Engineer: The target is the lysozyme inhibitor LprI-like N-terminal domain-containing protein from Acetobacter okinawensis: MSTGDAAQGVNYAMIACMTHEDTQQDKQLNQAYKATMSRLGPAQKTALRESERAWIKNRSAPCDKKLAGEDGQMAQVDAAGCHLDETINRIIFIENYK

The starting antibody Fv, numbered sequentially along each chain, is: VH: EVQLVESGPGLVKPSETLSLTCTVSRFSIDDYAWTWIRQPPGKGLEWIGGIFGKDLTEYSSWAKSRVTISVDTSKNQFSLKLSSVTAADTAVYYCARRSVLPSLSDENGLLWGQGTLVTVSS VL: DIQMTQSPSSLSASVGDRVTITCQSIKSGIALRLGWYQQKPGKAPKLLIYEASRLQSGVPSRFSGSGSGTDFTLTISSLQPEDFATYYCAGHRFSPLRVTFGQGTKVEIK

The two are predicted to dock like this:
């Protein structure tokens, strides 16, 4: 849109940047999970697997609430940031899992 | 070789319920995301919904009021029920699998069944 | 619900042509692990490209993918007779369940 092009372009760039970073952190999450699993004993492996399954089930709802009733680019940026933080926090949890 | 096989009636009358089952060989249903996708003749792919484990479900907005996806672990099957069908629901229906836990899969995308045509006709 | 936007919806090309198909979405997270699928009539879709740019095993190297974030491209460097098909992009969200497809691009013989 002509009058909002600069602001809309900034929001598009933010969404693209955050989605790219989410993709990189998703790869790191997978790597962290594999690395941690390789050092755990059987009981710990079972516990982490169940924790990850539960995390996967619950990861989206808090962040998707930021989209409630609004499809604007700013809500998309907020949701993307939320999802990115959730992924980073999970990587830290997995890396420190005992 | 892993296969997903759709089964169910190929013909369903308007206003009735379309019921399909996907049978999965060799794998625990609890560890993957299982999804239904349809394709009306000559049209594109349309995600219907999916299930992870036994109880996490998500549906497309059009499907929410009419679709139930469920799992029967004893038969290693998951199912689709789509109520109140019309001619617009005529499509090839695919079941598909997606790996969710990183250490459980060497898959890179969806693993598709062969698809089954369901025609809604009076 | 939001589709990924594919362009063009159809194209005509000759064997040997370079073909480019684009896919776009600005909805957050929709394009995670973006994939490209090829579908021939009467067949289930076949994975070509995963994670936007990685070639699936067994897929010819004339297929390539590029892009990140919200804008993605599938390229066929030299179109072959077996490449006349419909192509779809597919994005995955943070939830393990939702798959968002583009509307498809039909590649036809000229």
């Amino acid at each position: 849109m002509s009058t909002g092009d600069a602001a809309q372009g900034v929001n598009y760039a933010m969404i693209a940047c955050m989605t790219h970073e989410d993709t990189q952190q998703d790869k790191q999450l997978n790597q962290a999970y594999k690395a941690t699993m390789s050092r755990l004993g059987p009981a710990q492996k079972t516990a982490l697997r169940e924790s990850e399954r539960a995390w996967i089930k619950n990861r989206s709802a808090p962040c998707d609430k930021k989209l409630a009733g609004e499809d604007g680019q700013m809500a998309q940026v907020d949701a993307a940031g939320c999802h990115l933080d959730e992924t980073i926090n999970r990587i830290i949890f997995i890396e420190n899992y005992k | 070789e892993v296969q997903l096989v759709e089964s169910g009636p190929g013909l369903v009358k308007p206003s009735e319920t379309l019921s399909l089952t996907c049978t999965v060989s060799r794998f625990s249903i609890d560890d993957y995301a299982w999804t239904w996708i349809r394709q009306p003749p000559g049209k594109g792919l349309e995600w219907i919904g999916g299930i992870f484990g036994k109880d996490l479900t998500e549906y497309s907005s059009w499907a929410k009021s009419r679709v139930t996806i469920s799992v029967d672990t004893s038969k290693n099957q998951f199912s689709l029920k789509l109520s109140s069908v019309t001619a617009a629901d005529t499509a090839v229906y695919y079941c598909a699998r997606r790996s969710v836990l990183p250490s459980l899969s060497d898959e890179n995308g969806l693993l598709w069944g062969q698809g089954t045509l369901v025609t809604v006709s009076s | 619900d939001i589709q990924m936007t594919q362009s063009p919806s159809s194209l005509s090309a000759s064997v040997g042509d370079r073909v480019t198909i684009t896919c776009q979405s600005i909805k957050s997270g929709i394009a995670l692990r973006l994939g490209w699928y090829q579908q021939k009539p009467g067949k289930a879709p076949k994975l070509l490209i995963y994670e936007a740019s990685r070639l699936q095993s067994g897929v010819p190297s004339r297929f390539s993918g590029s892009g990140s974030g919200t804008d993605f491209t599938l390229t066929i460097s030299s179109l072959q007779p077996e490449d006349f098909a419909t192509y779809y992009c597919a994005g995955h969200r943070f939830s393990p369940l939702r798959v968002t497809f583009g509307q498809g691009t039909k590649v036809e013989i000229k």

Analyst: All structures and binding outcomes here are computed, not measured.

Engineer: How does heavy-chain D55E rank against the reference, meaning the best design so far?

Analyst: Below it, in predicted binding. Asp55 in CDR-H2 forms a salt bridge with target Lys57, while glutamate finds no lasting partner. The charge is unchanged, so the extra length probably misplaces it.

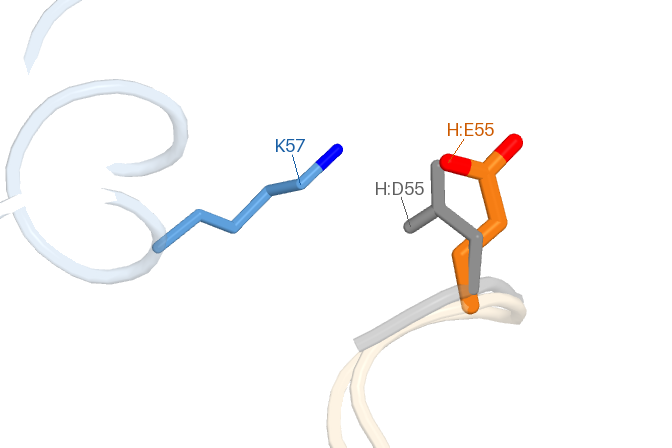
Heavy-chain D55E near target Lys57, with the old side chain gray, the new one orange and target residues blue. These views use one predicted model apiece and draw its polar contacts as dashes; some don't hold up in repeat predictions, and the text doesn't count them.

Engineer: Do heavy-chain L56H, L101S and P102I together help or hurt?

Analyst: They help predicted binding, and this variant becomes the reference. His56 keeps leucine's contact with target Lys57. In CDR-H3, Ser101 gives up target Arg49 and Ile56 but meets Leu29 and hydrogen-bonds to Glu52. Ile102 trades proline's contact with target Asn30 for Tyr33, Glu52, Arg53 and Ile56. The pose also shifts, and no edit can be credited alone.

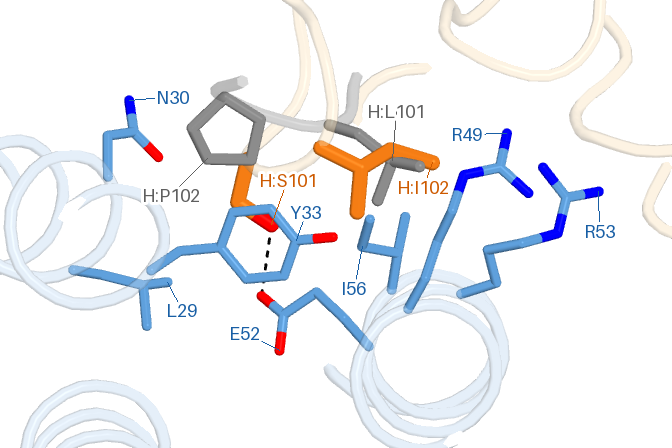
Heavy-chain L101S and P102I among target Leu29, Asn30, Tyr33, Arg49, Glu52, Arg53 and Ile56.

Engineer: Do light-chain G29Q, A31D and R33N impair binding?

Analyst: Yes, severely, by prediction, and no reliable pose emerges. In the reference's CDR-L1, Gly29 and Ala31 graze target Ile15 and its surroundings, while Arg33 pairs with target Asp22. Crowding or the lost positive charge could be responsible.

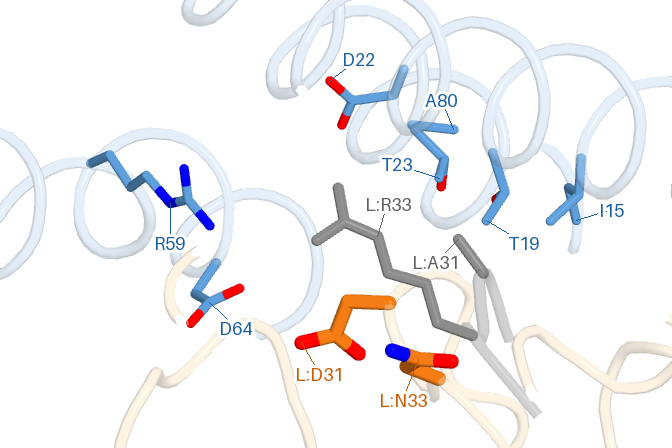
Light-chain R33N and A31D with target Ile15, Thr19, Asp22 and nearby residues.

Engineer: Is binding better with heavy-chain D55N plus light-chain S28T and L32E?

Analyst: No, it is predicted to be far worse, with the binder's placement uncertain. Asparagine lacks the charge that pairs Asp55 with target Lys57. Light-chain Ser28 and Leu32 only brush target Gln76 and Thr19, but glutamate may be unwelcome near target Asp22.

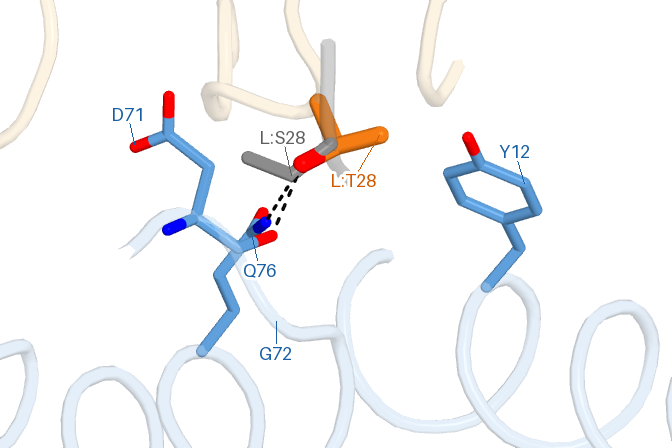
Light-chain S28T near target Tyr12, Asp71, Gly72 and Gln76.

Engineer: Where does light-chain E51T rank?

Analyst: Far below the reference in the predictions. Glu51 in CDR-L2 rests against target Thr23 and forms a salt bridge with Lys27. Short, neutral threonine keeps only the Thr23 contact, and heavy-chain Ser101 loses target Leu29 and Glu52. The charge pair seems to steady the wider interface.

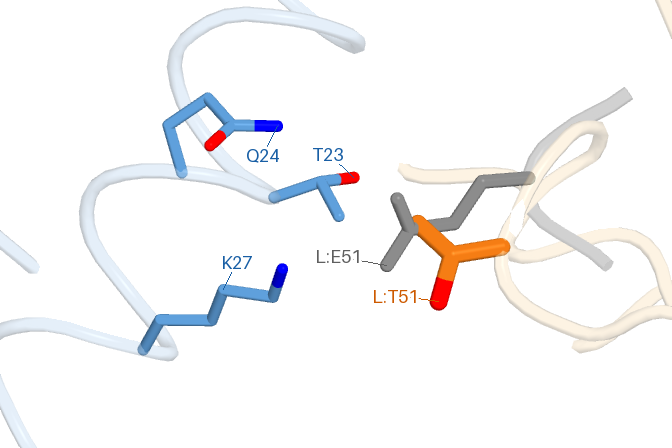
Light-chain E51T beside target Thr23, Gln24 and Lys27.

Engineer: Does heavy-chain H56D help or hurt?

Analyst: It hurts predicted binding badly. Both side chains lie against target Lys57, and aspartate gains no salt bridge despite its opposite charge. The contacts don't explain so large a drop.

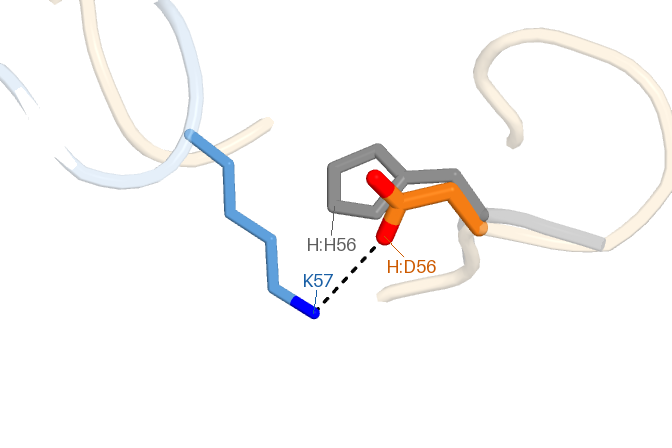
Heavy-chain H56D near target Lys57, with the old binder overlaid on the new pose.

Engineer: Does heavy-chain H56E with light-chain A31H and R93H impair binding?

Analyst: Yes, the predicted loss is large. Glu56 gains a salt bridge to target Lys57, but heavy-chain Asp55 and Phe52 lose that lysine, suggesting competition for it. Light-chain His31 reaches target Thr19 and His83, while in CDR-L3, His93 gives up arginine's salt bridge to target Asp64.

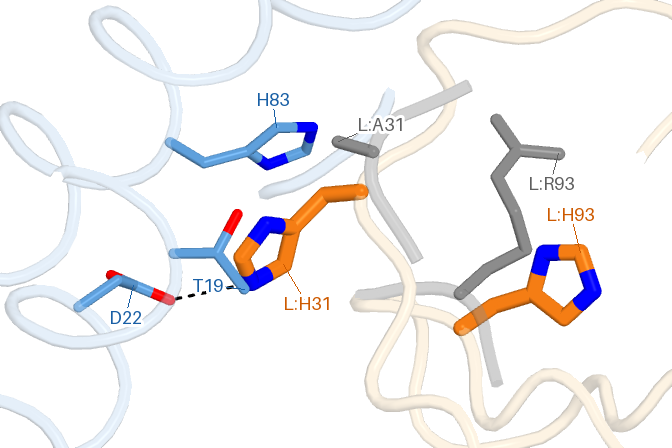
Light-chain A31H and R93H with target Thr19, Asp22 and His83, the old binder overlaid on the new pose.

Engineer: Is binding better with light-chain I30T, L32W and E51S?

Analyst: No, it is modelled as far worse. Thr30 retains target Gln76, and Trp32, for all its bulk, only skims target Thr19 and Asp22. Ser51 drops the bridge to target Lys27, the pose moves, and heavy-chain Ser101 loses its contacts. The resemblance to E51T makes position 51 a suspect.

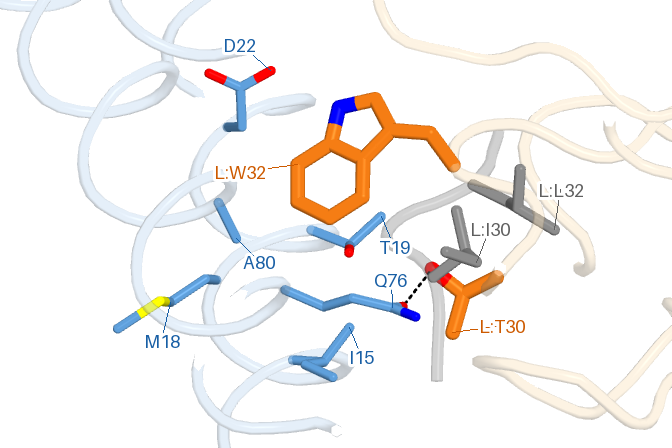
Light-chain I30T and L32W near target Ile15, Met18, Thr19, Asp22, Gln76 and Ala80.

Engineer: How do heavy-chain D31E and V100L with light-chain E51Y rank?

Analyst: Far below the reference, computationally. In CDR-H1, Glu31 keeps aspartate's bridge to target Arg49, and Leu100 stays against target Ile56. Tyr51 contacts target Thr23 and Lys27 and hydrogen-bonds to Asp26, but offers no negative charge. Again the pose moves and heavy-chain Ser101 disengages, so those contacts apparently cannot replace the salt bridge.

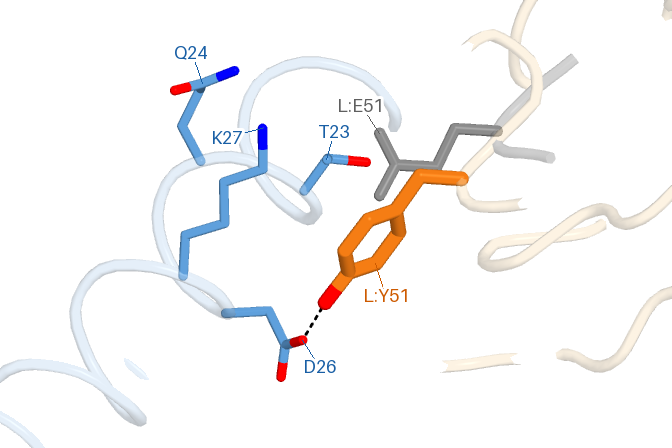
Light-chain E51Y with target Thr23, Gln24, Asp26 and Lys27.

Engineer: Does heavy-chain V100A help or hurt?

Analyst: It hurts greatly in the prediction. Valine sits against target Ile56, whereas alanine merely grazes target Asn30. Heavy-chain Phe52 and Asp55 also lose target Lys57, and new hydrogen bonds elsewhere don't compensate. Valine's hydrophobic bulk probably helps seat the heavy-chain loops.

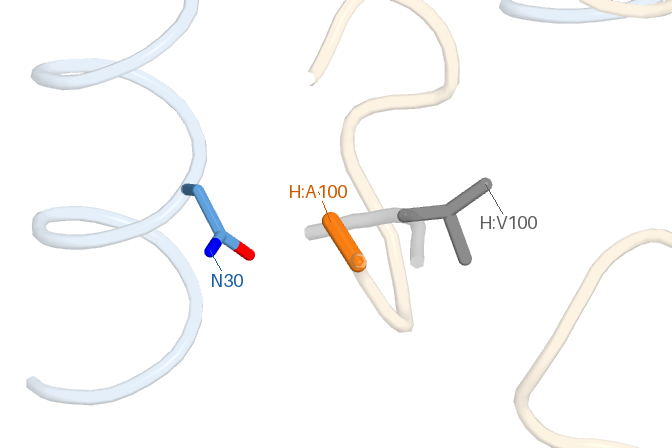
Heavy-chain V100A near target Asn30, with the old binder overlaid on the new pose.

Engineer: Does heavy-chain S101H impair binding?

Analyst: No, it improves predicted binding and gives the new reference. Histidine keeps serine's contact with target Leu29 and hydrogen bond to Glu52, and adds Asn30, Tyr33, Trp55 and Ile56. Its polar ring seems to fill space between the target's helices while still satisfying the glutamate. Heavy-chain Leu104 also gains target Tyr33 and Lys34.

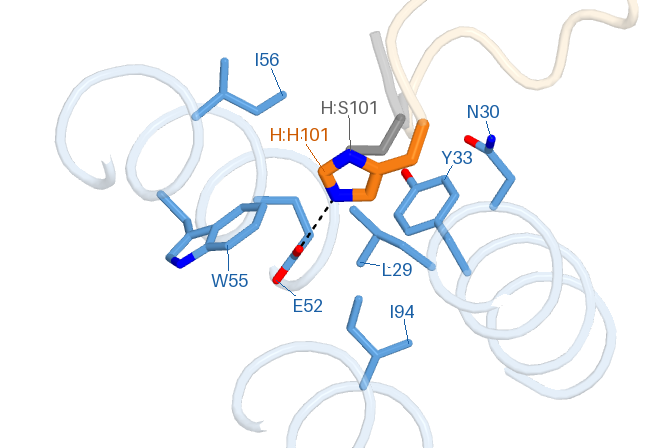
Heavy-chain S101H among target Leu29, Asn30, Tyr33, Glu52, Trp55, Ile56 and Ile94.

Engineer: Is binding better with heavy-chain L104K?

Analyst: No, it is predicted to be about the same, so the reference stays. Lysine lets go of target Tyr33 and Lys34, which suggests leucine's contacts there contribute little.

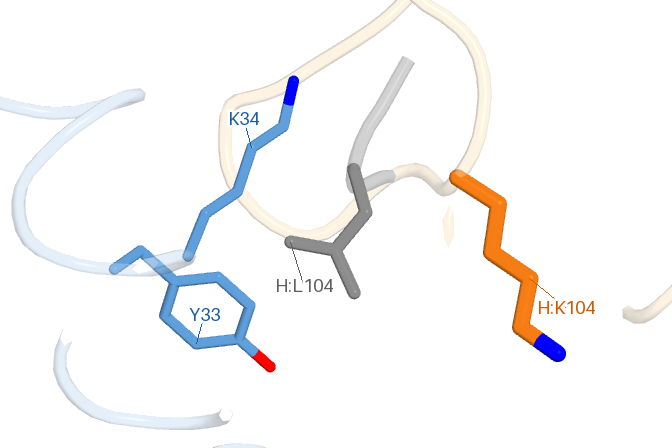
Heavy-chain L104K near target Tyr33 and Lys34.

Engineer: Where do heavy-chain D31E and F52H with light-chain R33K rank?

Analyst: Far below the reference in predicted binding. Heavy-chain position 31 switches its bridge from target Arg53 to Arg49, and His52 keeps target Arg53 and Ile56 but loses Lys57. Light-chain Lys33 pairs only with target Asp26, where arginine's broad charged head also holds Asp22. The pose shifts, and heavy-chain His101 loses target Tyr33 and Trp55. The edits' effects can't be separated.

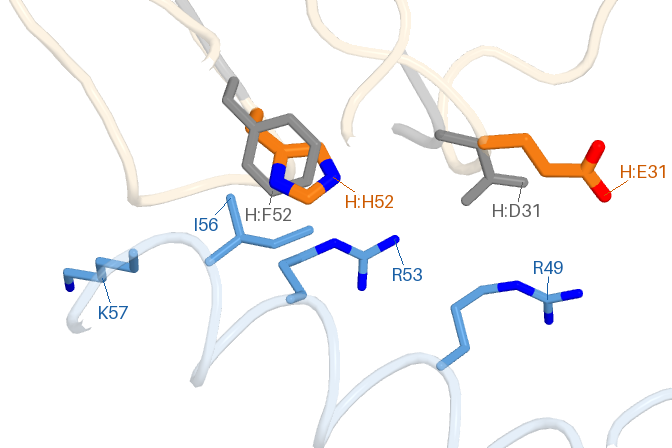
Heavy-chain F52H and D31E with target Arg49, Arg53, Ile56 and Lys57.

Engineer: Does light-chain R54Y help or hurt?

Analyst: It is expected to hurt badly. Arg54 in CDR-L2 lies near the similarly charged target Lys27, and tyrosine removes that pairing and hydrogen-bonds to target Gln24. Both look favorable. Light-chain Phe94 loses target Ala80, but the contacts hardly account for the result.

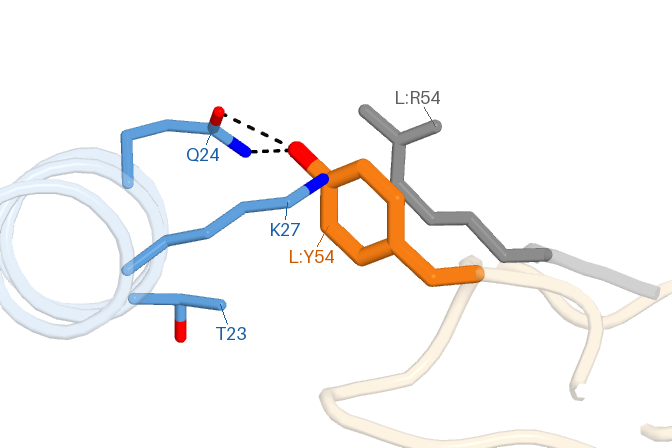
Light-chain R54Y near target Thr23, Gln24 and Lys27.

Engineer: Does light-chain S28P impair binding?

Analyst: No, predicted binding is left intact, and the reference stays. Serine only brushes target Gln76, while the proline variant makes a backbone hydrogen bond to it. This position seems peripheral.

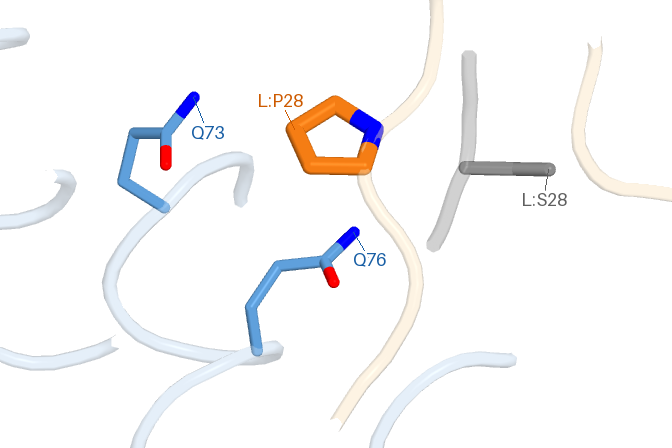
Light-chain S28P near target Gln73 and Gln76, with the old binder overlaid on the new pose.

Engineer: Is binding better with heavy-chain I102L plus light-chain L32G and F94L?

Analyst: No, it is predicted to be worse. Leu102 keeps isoleucine's partners and adds target Arg49. Gly32 loses target Asp22 and most of its contact with Thr19. Leu94 retains target His83 and meets Arg59, but loses Asp22, Ala80 and Leu84. Reduced light-chain packing is a plausible cause.

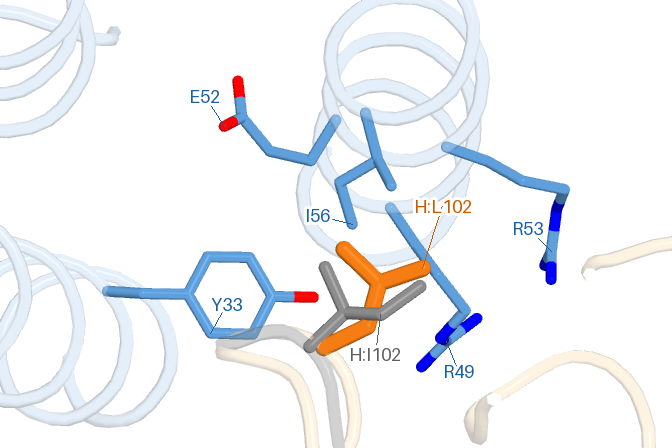
Heavy-chain I102L among target Tyr33, Arg49, Glu52, Arg53 and Ile56.

Engineer: How does light-chain R33W rank?

Analyst: Far below the reference, by prediction. Arginine bridges target Asp22 and Asp26, while uncharged tryptophan holds no consistent contact and the pose changes. This acidic patch appears to need a positive partner.

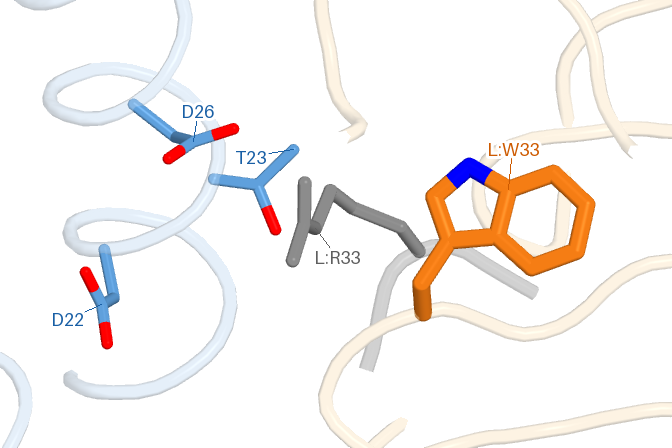
Light-chain R33W near target Asp22, Thr23 and Asp26.

Engineer: Which design is best overall?

Analyst: The S101H variant, predicted to bind far better than the start, with a confidently modelled interface. It carries heavy-chain L56H, L101H and P102I, and an unchanged light chain: VH: EVQLVESGPGLVKPSETLSLTCTVSRFSIDDYAWTWIRQPPGKGLEWIGGIFGKDHTEYSSWAKSRVTISVDTSKNQFSLKLSSVTAADTAVYYCARRSVHISLSDENGLLWGQGTLVTVSS VL: DIQMTQSPSSLSASVGDRVTITCQSIKSGIALRLGWYQQKPGKAPKLLIYEASRLQSGVPSRFSGSGSGTDFTLTISSLQPEDFATYYCAGHRFSPLRVTFGQGTKVEIK

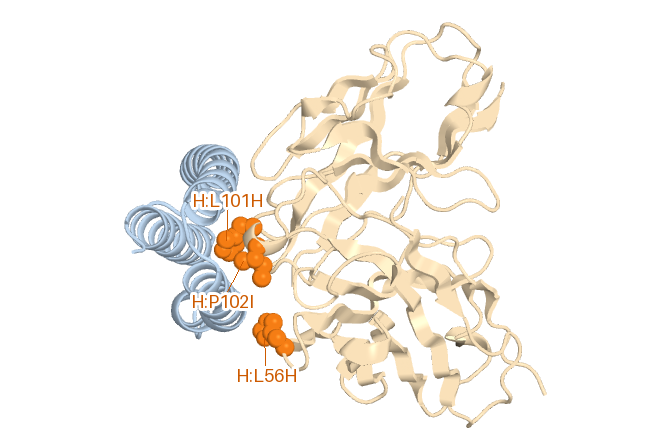
The final complex, with the target pale blue, the binder pale orange and side chains that differ from the start as orange spheres.

Engineer: What does this target want from a binder?

Analyst: The predictions favor close packing by CDR-H3 against the target's helices. That means a hydrogen-bonding ring, histidine, at heavy-chain 101 by target Glu52 and Trp55, and valine's bulk at 100 against target Ile56. Heavy-chain Ile102 and Phe52 and light-chain Phe94 add hydrophobic packing, though none is tested alone.

They also favor well-placed charges: heavy-chain Asp55 for target Lys57, light-chain Glu51 for target Lys27, and light-chain Arg33 for target Asp22 and Asp26. Heavy-chain Asp31 and light-chain Arg93 pair with target Arg53 and Asp64, with less direct evidence of their value.

The models argue against neutralizing those charges, lengthening Asp55, shrinking Val100, putting an acid at heavy-chain 56, or swapping light-chain Arg54 for tyrosine. Heavy-chain 104 and light-chain 28 tolerate the single edits tried, with no predicted gain.